Side-chain replacements in a nanobody against a bacterial FeoA domain protein

The target, a bacterial FeoA domain protein: MPLTFAATGEVNTIKAVRGRNETVRFLESMGFVEGAAITVVSKLAGNLIVNVKDARVALNKDLASKIMI

The starting nanobody: QVQLQESGGGLVQAGGSLRLSCAASEHTDGIFEMGWFRQAPGKEREFVAAIDWSDGDTYYADSVKGRFTISRDNAKRTQYLQMSSLKPEDTAVYYCAAPYWDPSNPNSPIKTYWGQGTQVTVSS

Nothing here was measured; all structures and binding effects were computed. Numbering is sequential along each chain, without an antibody scheme.

The site had three parts. The target's N-terminal Met1, Pro2, Thr4 and Phe5 met a largely nonpolar binder surface that included framework Phe37 and Phe47. The target's turn from Lys43 to Gly46 formed backbone hydrogen bonds with the binder's CDR3 loop. The target's basic Arg18 and Lys66 faced aspartates in CDR2. Each mutant was compared with the best design so far, called the incumbent, initially the starting nanobody.

The first mutant changed CDR1 Glu33 to Leu. The glutamate had touched target Pro2 and Phe5 and hydrogen-bonded to Thr4. Predicted target engagement fell. Leucine kept the nonpolar contacts but could not make the hydrogen bond, and binder Asp57 lost its salt bridge to target Arg18. Either loss may have contributed.

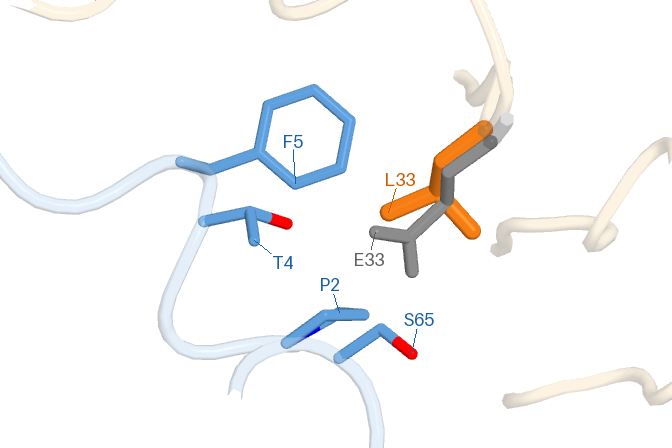
Glu33 to Leu near target Pro2, Thr4 and Phe5, with the old side chain gray, the new one orange and target residues blue. Only one of the repeated predictions is pictured each time, with dashes for its possible hydrogen bonds; the description keeps to bonds found in a majority of the models.

In CDR3, Ile110 was changed to Trp. Isoleucine had rested against target Gly46, its backbone bonded to Lys43. The binder bearing tryptophan underperformed the incumbent in the prediction. The ring reached target Thr4, Lys43, Asn47 and Leu48, but the backbone bond to target Ala45 moved from binder Ser108 to Pro106, suggesting that the bulk displaced the loop.

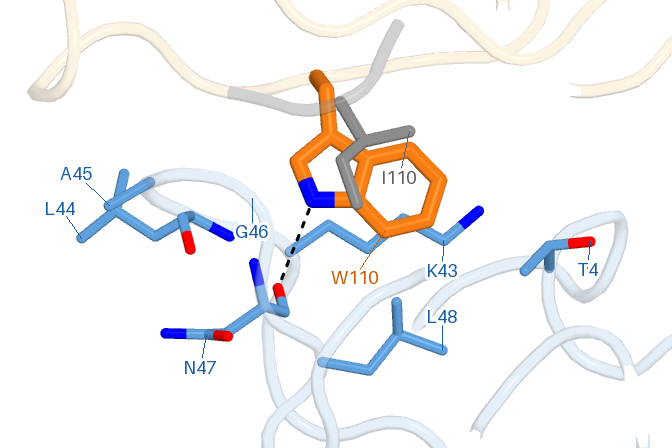
Ile110 to Trp beside target Thr4 and Lys43 through Leu48.

The same isoleucine beside target Gly46 was next replaced with Asp. Predicted affinity declined. Aspartate hydrogen-bonded to the backbone of target Ala45 and Gly46, while binder Ser108 and Pro109 lost their hold on the turn. The new bonds perhaps did not repay the cost of taking a charged group out of water.

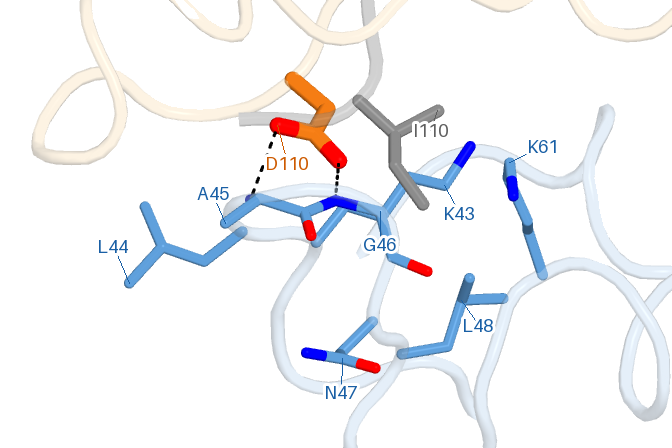
Ile110 to Asp beside target Lys43, Leu44, Ala45 and Gly46.

Binder Ala97, which touched target Phe5, was changed to Ser. This left the binder no more or less sticky in the model, and alanine stayed. Serine kept the contact, so the position apparently had room for a small hydroxyl but no use for it.

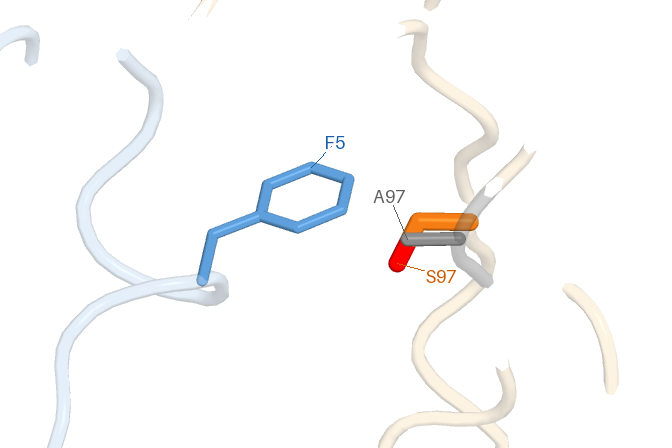
Ala97 to Ser next to target Phe5.

Another mutant combined Asp55 to Gln with Ala98 to Met. The aspartate had formed a salt bridge with target Lys66, and the alanine only grazed target Phe5. This variant was a weaker predicted binder than the incumbent. Glutamine found no lasting partner, and methionine came no closer to engaging Phe5. The lost charge pair was a plausible cause, though neither replacement was tested alone.

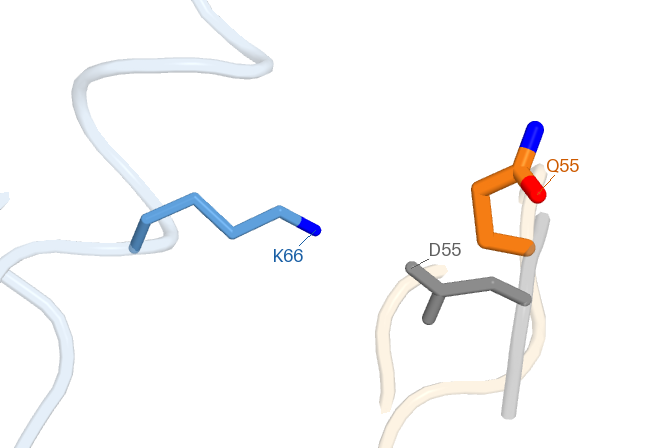
Asp55 to Gln near target Lys66.

CDR1 Phe32, which lay against target Thr4 and Lys61, was changed to Tyr. Predicted engagement dropped sharply. Tyrosine kept both neighbors, although binder Asp57 let go of target Arg18 and binder Pro109 of Leu44. The hydroxyl may have fitted poorly, but the contacts did not explain so large an effect.

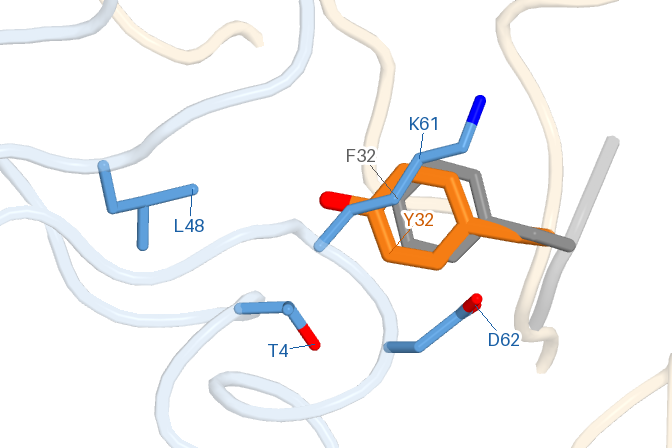
Phe32 to Tyr among target Thr4, Leu48, Lys61 and Asp62.

Asp57 to Trp was paired with Trp101 to Leu. The aspartate had bridged target Arg18 and Lys66, and the tryptophan had covered target Ala45, Gly46 and Lys61. The mutant was predicted to perform like the incumbent and was not adopted. Trp57 leaned on target Arg18 and Met68, Leu101 retained Gly46 and Lys61, and binder Asp52 and Asp55 switched from Lys66 to Arg18. That exchange of partners may have offset the losses.

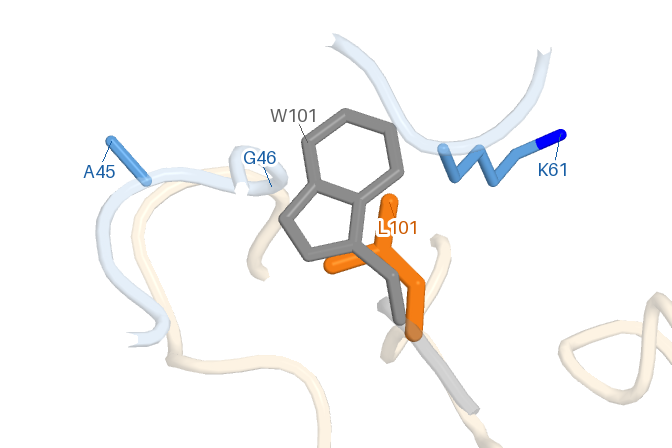
Trp101 to Leu beside target Ala45, Gly46 and Lys61.

Ile110 to Asp was then combined with Thr112 to Asp. The isoleucine had held the target's turn, whereas the threonine merely brushed target Thr4 and Lys43. Predicted affinity decreased. Asp112 formed a salt bridge with Lys43, but binder positions 108 and 110 lost their backbone bonds to the turn. The new charge pair apparently could not compensate.

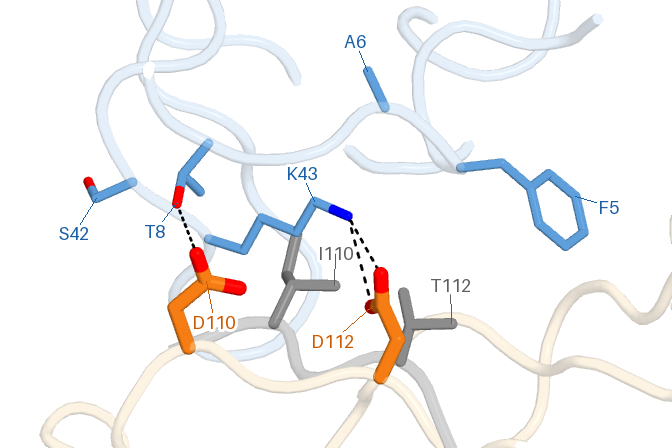
Ile110 to Asp and Thr112 to Asp near target Phe5, Ser42 and Lys43, with the old binder laid onto the new pose.

Binder Phe32, against target Thr4 and Lys61, was changed to Met. This made the modelled binder much less sticky. Methionine reached only Lys61. Together with the tyrosine result, this suggested a need for both the flat shape and the wholly nonpolar ring of phenylalanine.

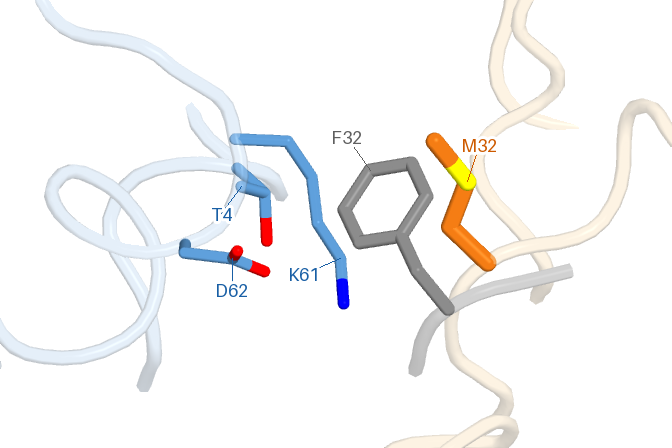
Phe32 to Met near target Thr4, Lys61 and Asp62.

Binder Glu33, the hydrogen-bond partner of target Thr4, was changed to Ile. The variant was a weaker predicted binder than the incumbent. Like leucine, isoleucine touched target Pro2 and Phe5 but not Thr4, and binder Trp101 and Ser108 lost contact with target Ala45. Giving up the polar bond again seemed costly in this setting.

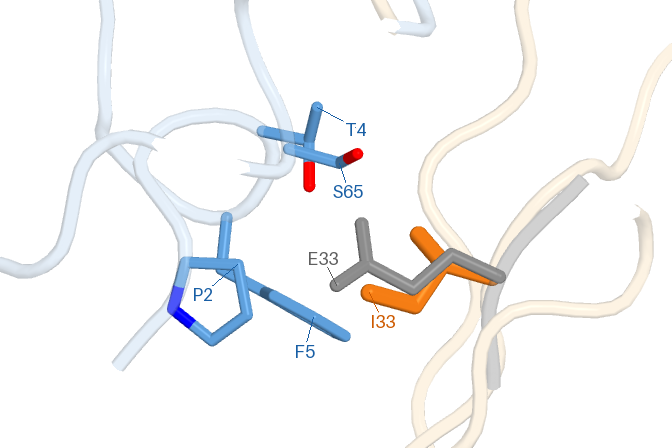
Glu33 to Ile near target Pro2, Thr4 and Phe5.

Glu33 to Thr was combined with Trp101 to Ile, altering residues that had met the target's N-terminus and its Ala45, Gly46 and Lys61, respectively. Predicted engagement was greatly reduced. Thr33 touched only target Phe5, and Ile101 no longer reached Ala45. Both smaller side chains probably left gaps, but their effects could not be separated.

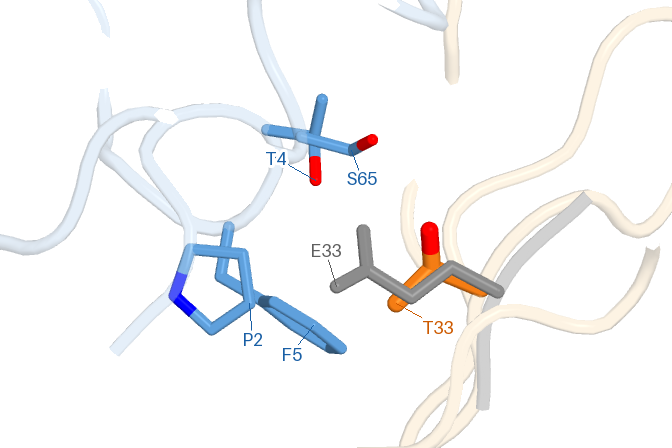
Glu33 to Thr near target Pro2, Thr4 and Phe5.

Ile110 to Gly removed the binder side chain beside target Gly46. This mutant fell behind the incumbent in the prediction. The backbone bond to target Lys43 survived, but the Gly46 contact vanished, and binder Asp52 lost target Lys66 and approached the like-charged Asp62. The side chain had probably helped to seat the binder.

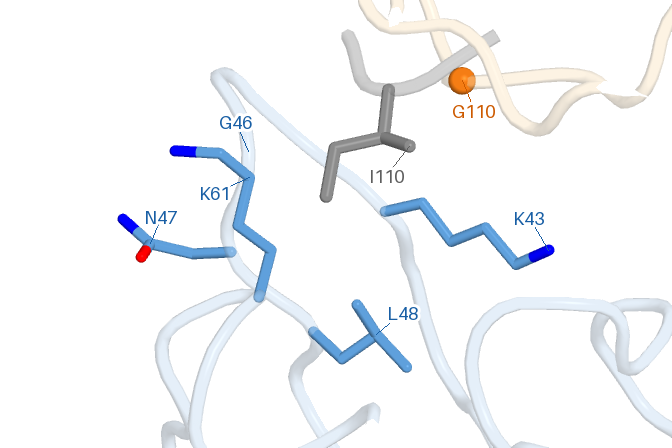
Ile110 to Gly near target Lys43, Gly46 and Asn47.

The same isoleucine at the target's turn was changed to Gln. Much predicted affinity was lost. Glutamine kept the backbone bond to target Lys43 and added a hydrogen bond to the Thr4 backbone, but left Gly46. Since larger, smaller and polar residues had all fared worse, the position seemed to suit a medium-sized hydrophobic side chain.

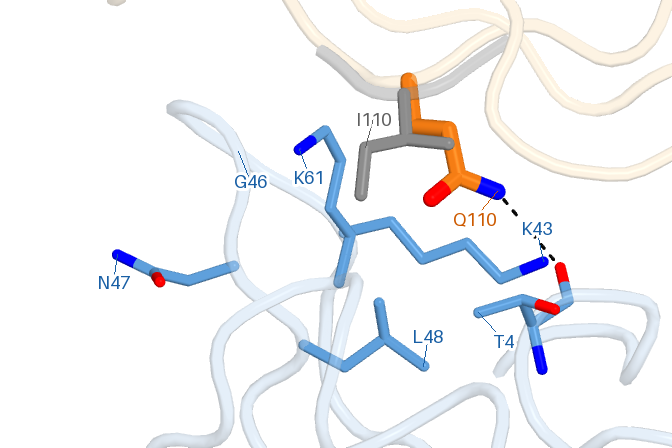
Ile110 to Gln near target Thr4, Lys43 and Gly46.

CDR3 Pro109, which touched target Leu44, was changed to Tyr. This made the binder stickier in the model, and the mutant became the incumbent. Tyrosine had the same partner, and no other contact changed. Its broad ring may have covered the leucine more fully than proline could.

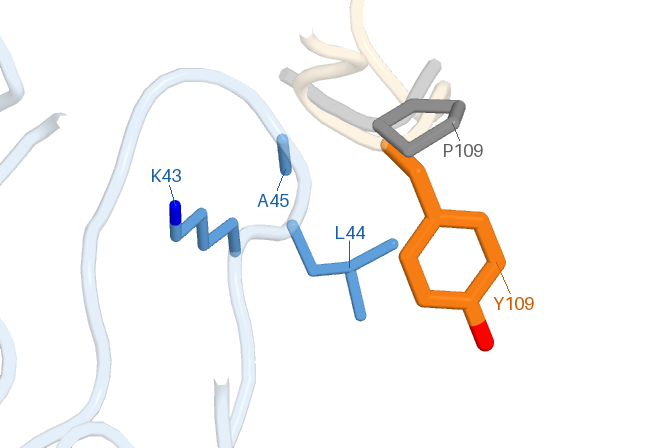
Pro109 to Tyr beside target Lys43, Leu44 and Ala45.

On that background, Pro99 to Ala was paired with Lys111 to Glu. The proline had touched target Phe5, while the lysine had no steady partner. The variant was a stronger predicted binder, and both replacements were carried forward. Ala99 kept Phe5, binder Thr112 now joined it, and Glu111 made no lasting contact. A more adaptable loop or a charge better suited to this basic site could have helped, but neither replacement was isolated.

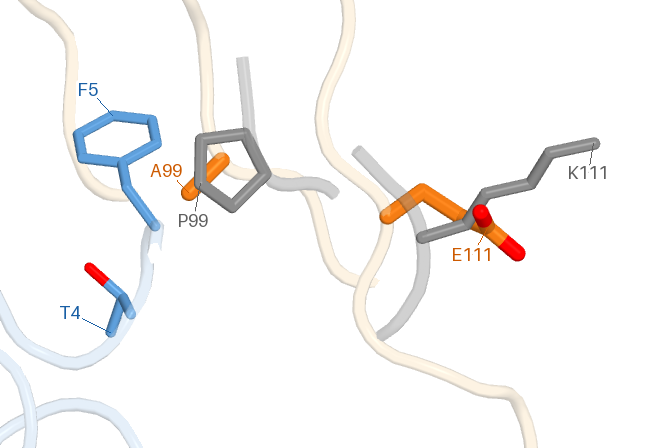
Pro99 to Ala and Lys111 to Glu, shown with target Thr4 and Phe5.

Glu33 to Leu was tried again on the new incumbent, where the glutamate touched target Pro2 and Phe5 but no longer hydrogen-bonded to Thr4. Predicted engagement improved, and leucine was kept. It contacted all three target residues, and binder Tyr59 also reached Pro2. With no hydrogen bond left to sacrifice, a nonpolar side chain probably suited this patch better. A replacement rejected earlier can thus be worth retesting once its surroundings change.

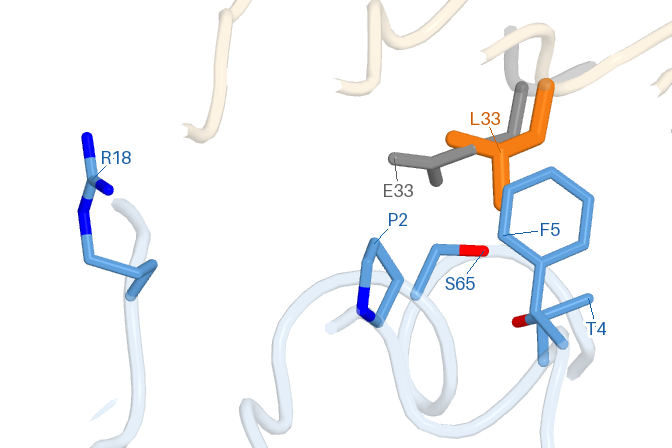
Glu33 to Leu in the updated binder, near target Pro2, Thr4 and Phe5.

CDR2 Ala50, in contact with target Pro2, was changed to Gly. The mutant was predicted to match the incumbent, so alanine remained. Glycine lost Pro2, but binder Phe47 reached target Phe5, and binder Asp57 and Thr58 regained their bonds to Arg18. These changes may have balanced out.

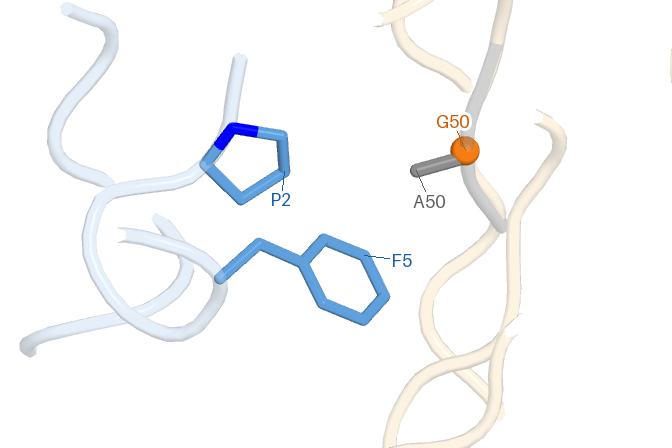
Ala50 to Gly near target Pro2 and Phe5.

Gly35 to Asp was combined with Tyr59 to Arg. The glycine had lain just within reach of target Phe5; the tyrosine had touched target Pro2, Arg18 and Met68 and hydrogen-bonded to Lys66. Predicted affinity fell steeply. The complex could not be modelled reliably, leaving the new contacts unknown. An acid beside the phenyl ring and an arginine among basic residues were both plausible liabilities.

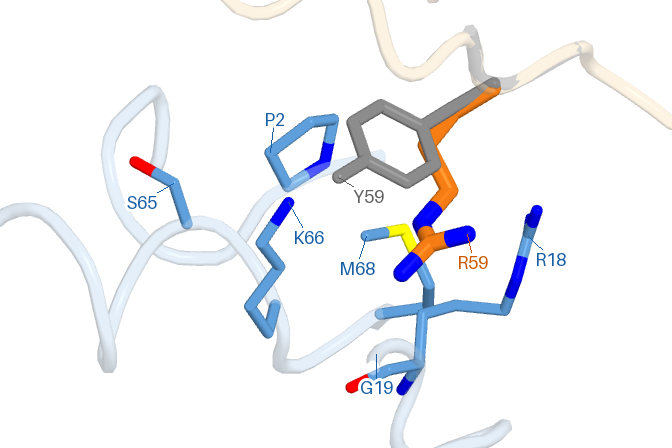
Tyr59 to Arg near target Pro2, Arg18, Lys66 and Met68, with the variant laid onto the earlier design's pose.

Binder Leu33, nestled against target Pro2, Thr4 and Phe5, was changed to Phe. This rendered the modelled binder far less sticky. The ring kept those neighbors and also reached target Ser65, while binder Ile110 lost target Asn47. Phenylalanine was probably too bulky for the space.

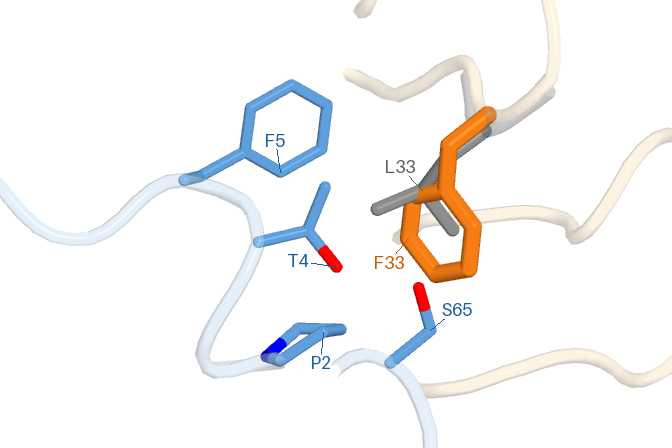
Leu33 to Phe among target Pro2, Thr4, Phe5 and Ser65.

The best design overall carried Glu33 to Leu, Pro99 to Ala, Pro109 to Tyr and Lys111 to Glu. It was predicted to bind far better than the starting nanobody, with a confidently modelled interface.

Its sequence: QVQLQESGGGLVQAGGSLRLSCAASEHTDGIFLMGWFRQAPGKEREFVAAIDWSDGDTYYADSVKGRFTISRDNAKRTQYLQMSSLKPEDTAVYYCAAAYWDPSNPNSYIETYWGQGTQVTVSS

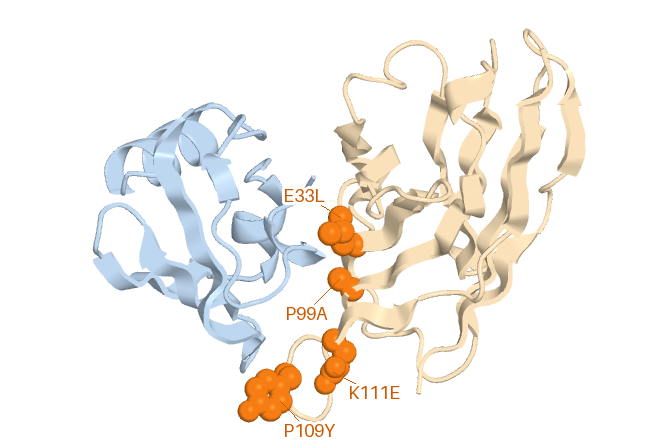
The whole final complex, with the target pale blue, the binder pale orange and the side chains that differ from the start as orange spheres.

Around the target's N-terminus, the predictions favored closely fitted nonpolar side chains: binder Phe32 against Thr4 and Lys61, and Leu33 against Pro2, Thr4 and Phe5, with the untested Phe37 and Phe47 alongside. Leucine was preferred only after the CDR3 changes. At the target's turn, they favored an aromatic residue at binder 109 over Leu44 and isoleucine at 110, with backbone bonds to Lys43 and Ala45 intact. The best design also kept binder Asp52, Asp55, Asp57 and Tyr59 around target Lys66, although evidence for these came only from paired replacements or from contacts. Binder positions 50 and 97 each tolerated another small residue.

The changes to avoid were tyrosine or methionine at binder 32, a bulky ring at 33, and polar, oversized or absent side chains at 110. Extra contacts did not by themselves improve predicted binding, and fit appeared to matter more.